# Side-chain recognition between a minibinder and a Kingella DUF6966 protein

The target was a DUF6966 domain-containing protein from Kingella, or possibly one domain of it.

Target sequence: MQRSEIKALCAQIHRLLAAQTNEPAWAAIFAGLLARLNDETAPLAPIQADIRRLFAGAGSFSDLVMQTRGATDTAADTQLDRLRAKLFELISS

Starting minibinder, 88 residues: HRLTDRELLRMEFEIQFTRRQLKRLALEPNAPESKVREFGSDLEAFAASMRARLDAADNGDSAFFYGVVDNLQELLDEFEAYLARRAA

Predicted complex (target, then binder):
Amino acid sequence: MQRSEIKALCAQIHRLLAAQTNEPAWAAIFAGLLARLNDETAPLAPIQADIRRLFAGAGSFSDLVMQTRGATDTAADTQLDRLRAKLFELISS
Amino acid sequence: HRLTDRELLRMEFEIQFTRRQLKRLALEPNAPESKVREFGSDLEAFAASMRARLDAADNGDSAFFYGVVDNLQELLDEFEAYLARRAA
Repeated sequence: MQRSEIKALCAQIHRLLAAQTNEPAWAAIFAGLLARLNDETAPLAPIQADIRRLFAGAGSFSDLVMQTRGATDTAADTQLDRLRAKLFELISS
Repeated sequence: HRLTDRELLRMEFEIQFTRRQLKRLALEPNAPESKVREFGSDLEAFAASMRARLDAADNGDSAFFYGVVDNLQELLDEFEAYLARRAA
């Protein structure tokens, strides 16, 4: 239900980030979240709290703009905006 | 009146959306002066609206509330820094 929705969004975000060579730290963060989400014995609430923290402050996940060759990658950036908004709604309810 | 945590999160999301728009503007190598002025006008209106909501609120000593206030100020400071870099 909510766990599977969060997992699906994190997987899509991870695929988007992993396709880019300039954000390996963010790709690693989402890979780690997916590993925890895939472990059905891991409680969801701490994972949700860690995701909420990603949206906080300057330099956070909320601040990330997808780039290719130093310019906004409009297609990837638009997709990230969609996925990020859906994830935010799931973890803020 | 007290802003709920949900309202504060939504305000935070709006502030950060606007920060991303500024970052997108800053990544344009030859952004026209008219586009920068339009962004500045939109930012001024956005900031006025957010300040009105924050000033009307009675959230006491909420750390989350002050975090939103600080993030709004950081956004305004970032735009001023962008203008300074552009002028240099």

The target's site combined helical residues, including aromatic F55 and F88 and acidic D77, D81 and E89, with loop residues between A56 and T72. All structures and changes in binding described here were computed, not measured. Each variant of the binder was ranked against the reference, the best design up to that trial.

## 1. R20Y and L27Q

R20Y with L27Q was predicted to diminish binding greatly. In the starting design, R20 formed a salt bridge with target D81 and a hydrogen bond to the backbone of target S62, while L27 rested against target Q67. The variant could not be placed reliably, so loss of the charge pair was only a possible cause.

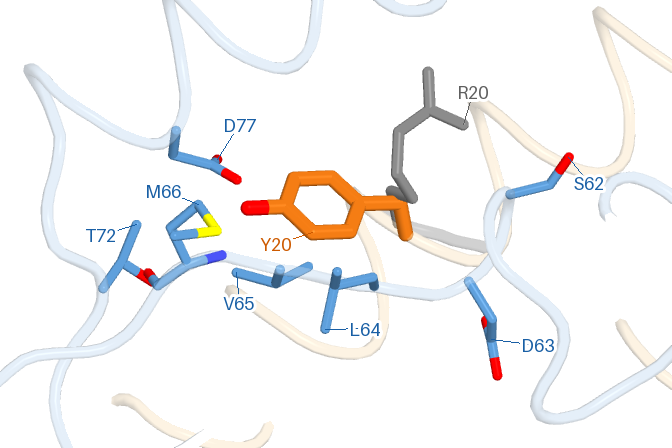
R20Y laid onto the reference pose, with the old side chain gray, the new one orange, and target residues including S62, D63 and V65 blue. Throughout, dashed lines are the polar contacts of just the one model drawn; some don't hold up in repeat predictions, and the text doesn't count them.

## 2. F13I and N71S

The calculation disfavored F13I with N71S. F13 had lain against target A85 and F88, whereas N71 only grazed target G57. Losing the aromatic ring may have mattered, but no dependable pose emerged to support this.

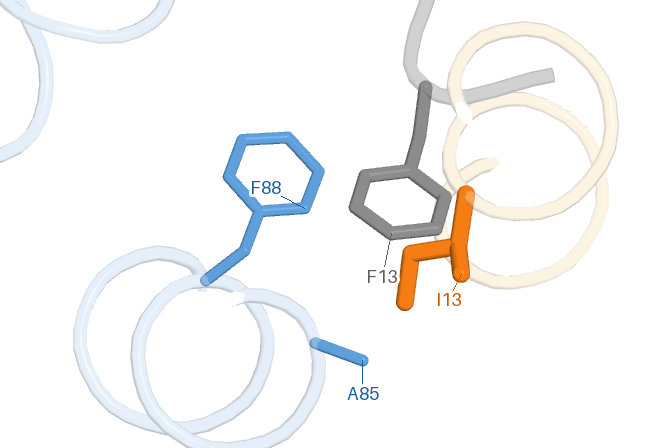
F13I beside target A85 and F88.

## 3. E74S

E74S left predicted binding about the same, and the reference stood. The glutamate, on the binder's third helix, had only brushed target A58, and serine made no lasting contact, consistent with a peripheral position.

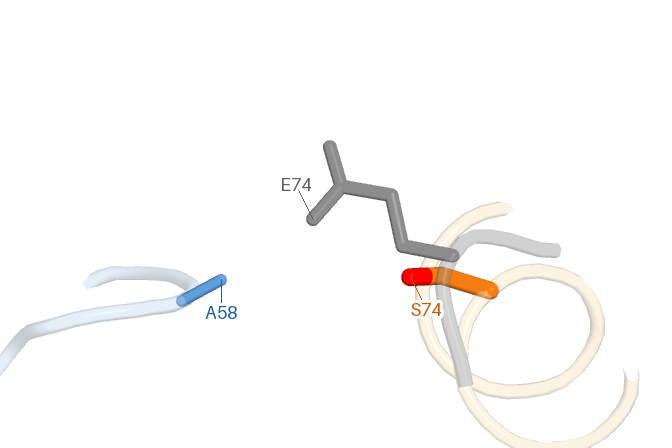
E74S beside target A58.

## 4. F17H and L27T

For F17H with L27T, the predicted effect was negative. F17 had scarcely reached target D81, and L27 had leaned on target Q67. Both replacements were more polar, but their placement was uncertain and their effects could not be separated.

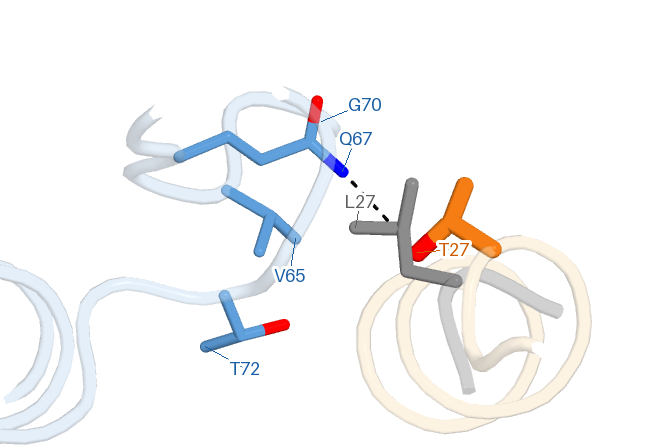
L27T near target V65, Q67, G70 and T72.

## 5. L9K and R19H

Together, L9K and R19H were predicted to diminish binding. L9 had met target S92, and R19 had formed a salt bridge with target D63. Histidine, shorter and mostly uncharged, would probably sustain that bridge poorly, although the variant gave no trustworthy pose.

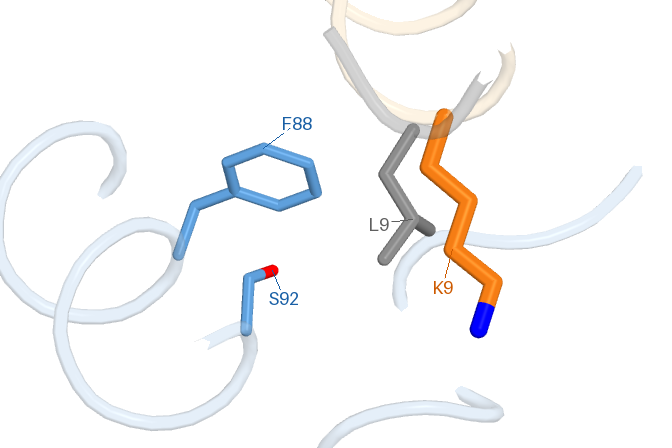
L9K beside target F88 and S92.

## 6. R19N and R24V

R19N with R24V was strongly disfavored by the calculation. R19 had paired with target D63, and R24 with target D77 and D81. The new arrangement was unresolved, but removing two positive charges opposite acidic residues plausibly weakened the attraction.

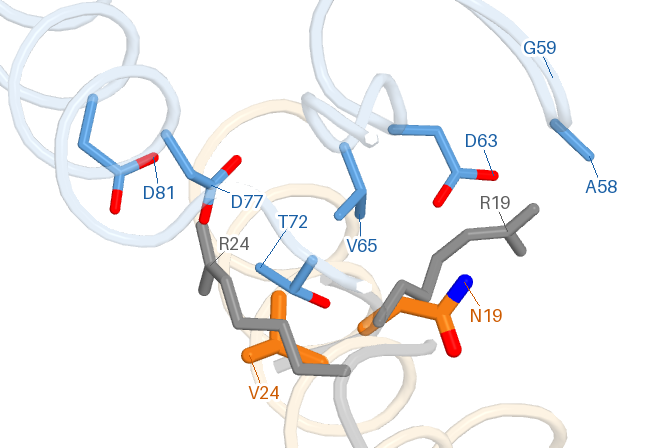
R24V and R19N near target D63, V65, D77 and D81.

## 7. F13I and Q16F

The predicted effect of F13I with Q16F was strongly negative. F13 had contacted target A85 and F88, and Q16 target S62. This pair fared worse than the one in trial 2, hinting that a bulky ring suited position 16 poorly, though no reliable pose showed why.

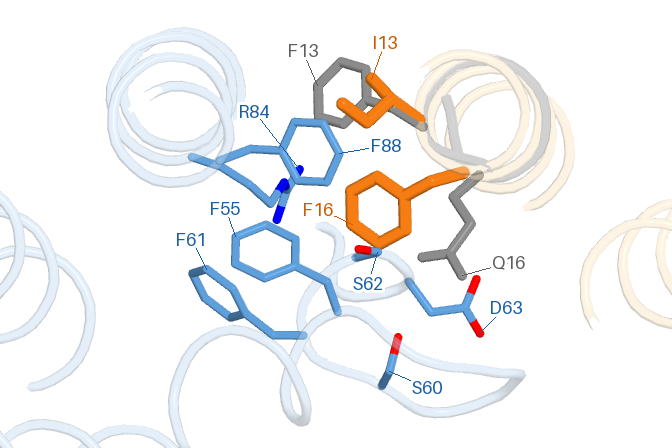
Q16F and F13I laid onto the reference pose, near target F55, S62, D63 and F88.

## 8. R6A and F13Y

R6A with F13Y was predicted to boost binding, and this variant became the reference. Where F13 had met target A85 and F88, Y13 lay against target F55 and F88. A6 skimmed target S92, whereas R6 had held no steady contact. Elsewhere, binder L9 reached target R52, and binder Q16 gained a hydrogen bond to the backbone of target G57. A better aromatic cluster was a reasonable explanation, but neither edit was tested alone.

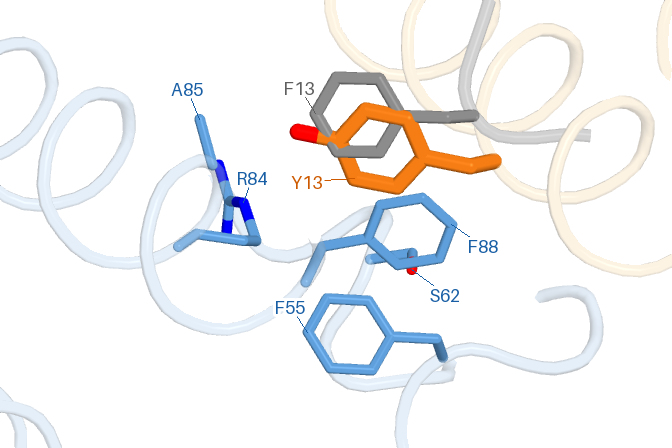
F13Y among target F55, R84, A85 and F88.

## 9. F17G and E74S

The calculation strongly favored F17G with E74S, and both edits were carried forward. Neither residue at position 17 engaged the target steadily, and S74 gave up a marginal contact with target A58. Binder Q16 and R19 also lost packing against target G57 and A58, respectively, so the contacts did not explain the gain. The neutrality of E74S in trial 3 pointed toward F17G, although that test used an earlier reference.

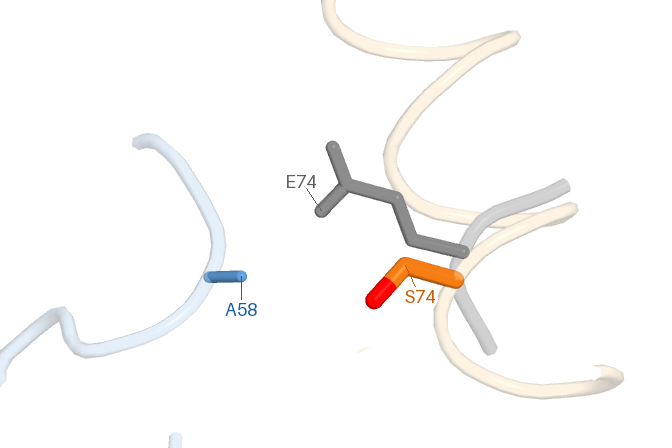
E74S shown with target A58.

## 10. L27V

L27V had a negative predicted effect. Leucine had nestled against target Q67, A71 and T72, while valine only grazed target Q67, G70 and T72. The shorter side chain apparently lacked the reach to cover this loop.

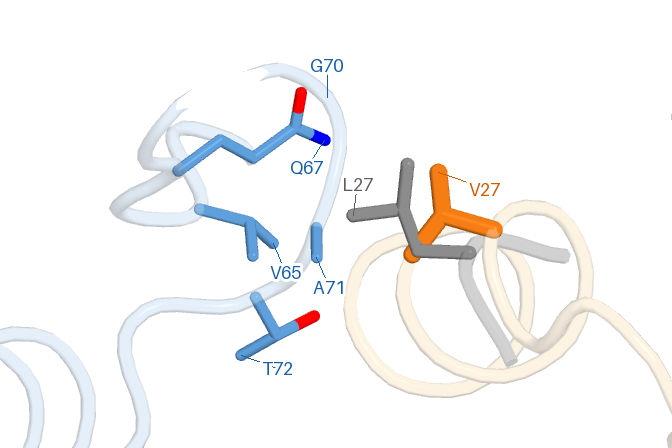
L27V near target Q67, G70, A71 and T72.

## 11. L27S

L27S was disfavored by the calculation. Serine exchanged leucine's loop packing for a hydrogen bond to target T72. Binder R10 gained a hydrogen bond to target S92, and binder R24 lost contact with target V65. The new polar bonds seemingly failed to repay the lost packing.

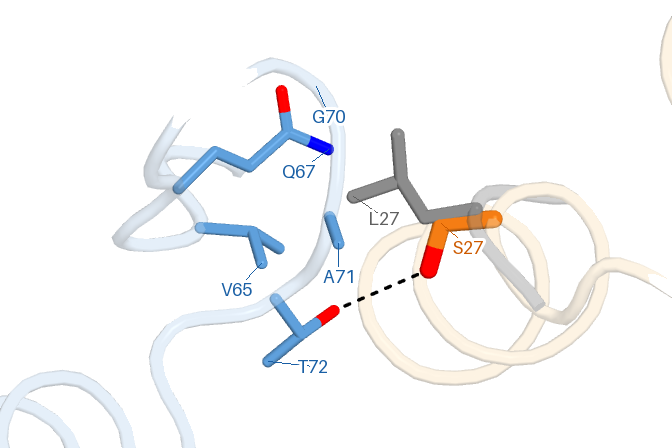
L27S near target V65, Q67, A71 and T72.

## 12. L9K and R24M

Combining L9K with R24M was predicted to diminish binding sharply. L9 had sat against target R52, F88 and S92, and R24 had bridged target D77 and D81. No credible pose resulted. Lysine might have been repelled by target R52, and methionine could not supply the salt bridges.

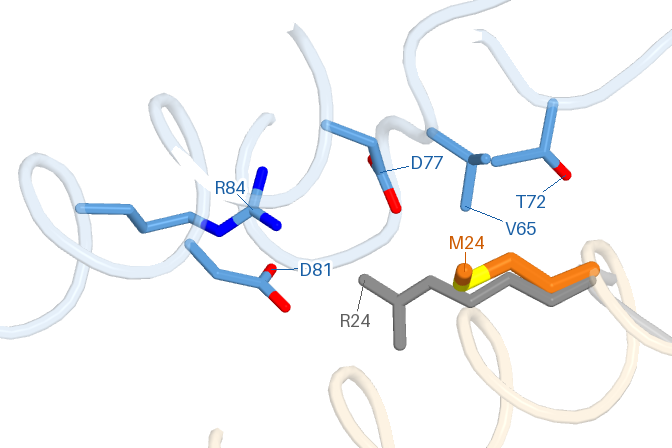
R24M laid onto the reference pose, near target V65, D77 and D81.

## 13. R20K

The predicted effect of R20K was negative. Lysine kept the salt bridge to target D81 and added one to target D77, but lost the packing and backbone hydrogen bond at target S62. Binder R24 no longer paired with target D81, and binder Q16 lost its hydrogen bond to target G57, despite some new packing along that loop. Charge alone thus seemed insufficient, perhaps because arginine's broad guanidinium group can serve several partners at once.

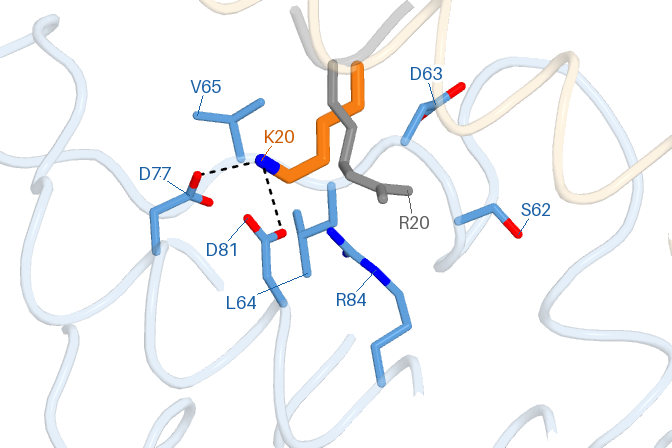
R20K among target S62, D63, D77, D81 and R84.

## 14. R10E and R20N

R10E with R20N was heavily disfavored by the calculation. R10 had lain against target F88 and paired with target E89, while R20 linked target S62 and D81. The variant's pose was uncertain. Reversing one charge and removing the other could each have been costly.

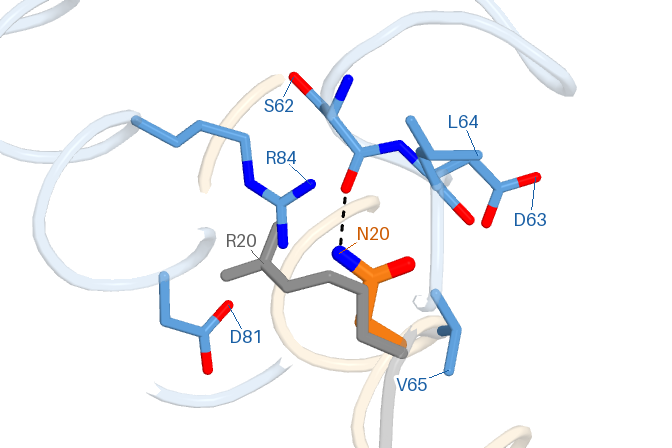
R20N near target S62, D63, D81 and R84.

## 15. R10K and Y13I

For R10K with Y13I, the predicted effect was large and negative. K10 lost arginine's hold on target F88 and E89. I13 still touched target F55 and F88, though presumably less fully than a flat ring. A salt bridge gained between binder R19 and target D63 did not compensate, and neither edit could be singled out.

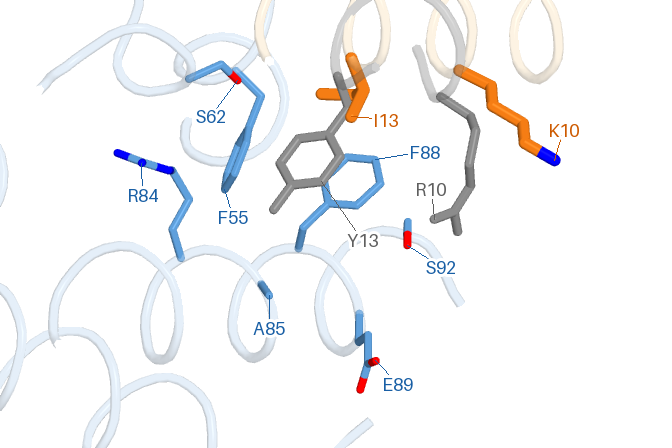
Y13I and R10K near target F55, F88 and E89.

## 16. R24L

R24L was predicted to diminish binding greatly. Leucine kept contact with target V65 and reached target T72, but forfeited the salt bridges to target D77 and D81. Binder R20 also lost its hydrogen bond to target S62. The charge pairs appeared to outweigh any repulsion between binder R24 and nearby target R84.

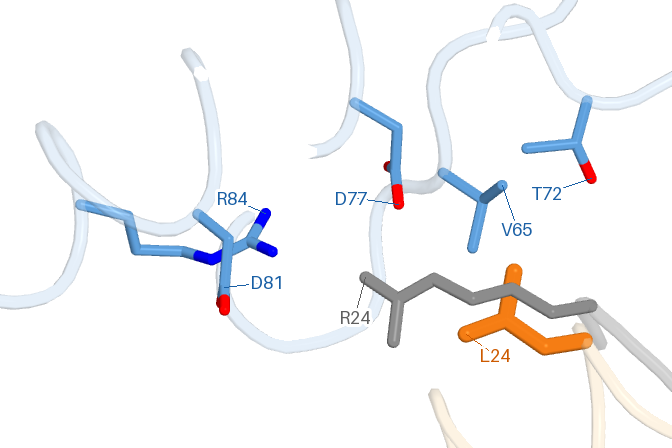
R24L among target V65, T72, D77, D81 and R84.

## 17. Y13L and L27E

The calculation strongly disfavored Y13L with L27E. Y13 had engaged target F55 and F88, and L27 had covered target Q67, A71 and T72. Without a dependable pose, the missing ring and the cost of partly burying a carboxylate remained tentative explanations.

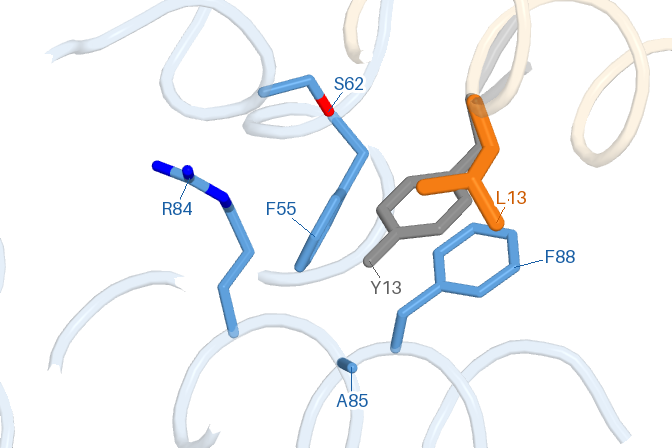
Y13L laid onto the reference pose, near target F55, R84 and F88.

## 18. Q16G

Q16G was predicted to boost binding greatly and gave the new reference. Glutamine had hydrogen-bonded to target S60, D63 and the G57 backbone, whereas glycine merely brushed target S62 and D63. Meanwhile, binder E12, Y13 and R19 gained contacts with target A56, R84 and A58, respectively. Removing the side chain may have let the helix settle more snugly, a benefit that could outweigh hydrogen bonds made in competition with water.

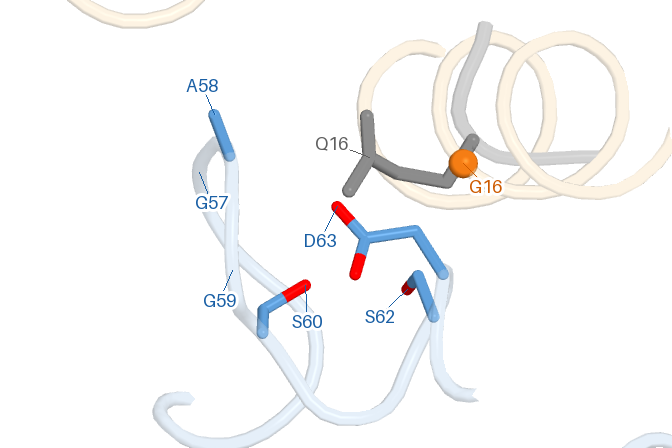
Q16G beside target G57, S60, S62 and D63.

## The resulting design and the target's preferences

The best design of the series carried R6A, F13Y, Q16G, F17G and E74S, and its predicted binding ranked far above that of the start.

Final sequence: HRLTDAELLRMEYEIGGTRRQLKRLALEPNAPESKVREFGSDLEAFAASMRARLDAADNGDSAFFYGVVDNLQSLLDEFEAYLARRAA

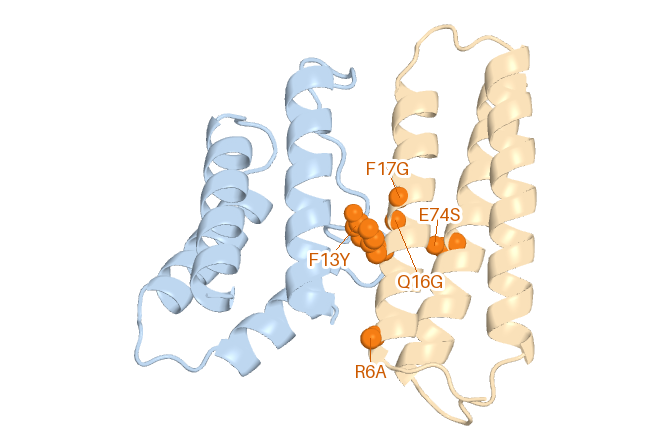
The whole final complex, with the target pale blue, the binder pale orange and side chains differing from the start as orange spheres.

The binder's first helix carried nearly all of the confidently modelled interface. The predictions favored arginine at binder positions 20 and 24, facing the target's S62 backbone and its acidic D77 and D81. Binder R10 paired with target E89, and binder R19 and K23 with target D63, although their individual contributions were not isolated.

Around these charges, the predictions favored binders with an aromatic ring at position 13 against target F55 and F88, leucine at 9, and a leucine at 27 long enough to reach target Q67 and T72. Glycine was preferred at binder position 16 and probably at 17, while position 74 accepted glutamate or serine. The changes to avoid, by the same predictions, were neutralizing the interface arginines, substituting even lysine at 20 and shortening the side chain at 27, along with, on the evidence of paired edits, an aliphatic residue at 13, lysine at 9 or a bulky ring at 16.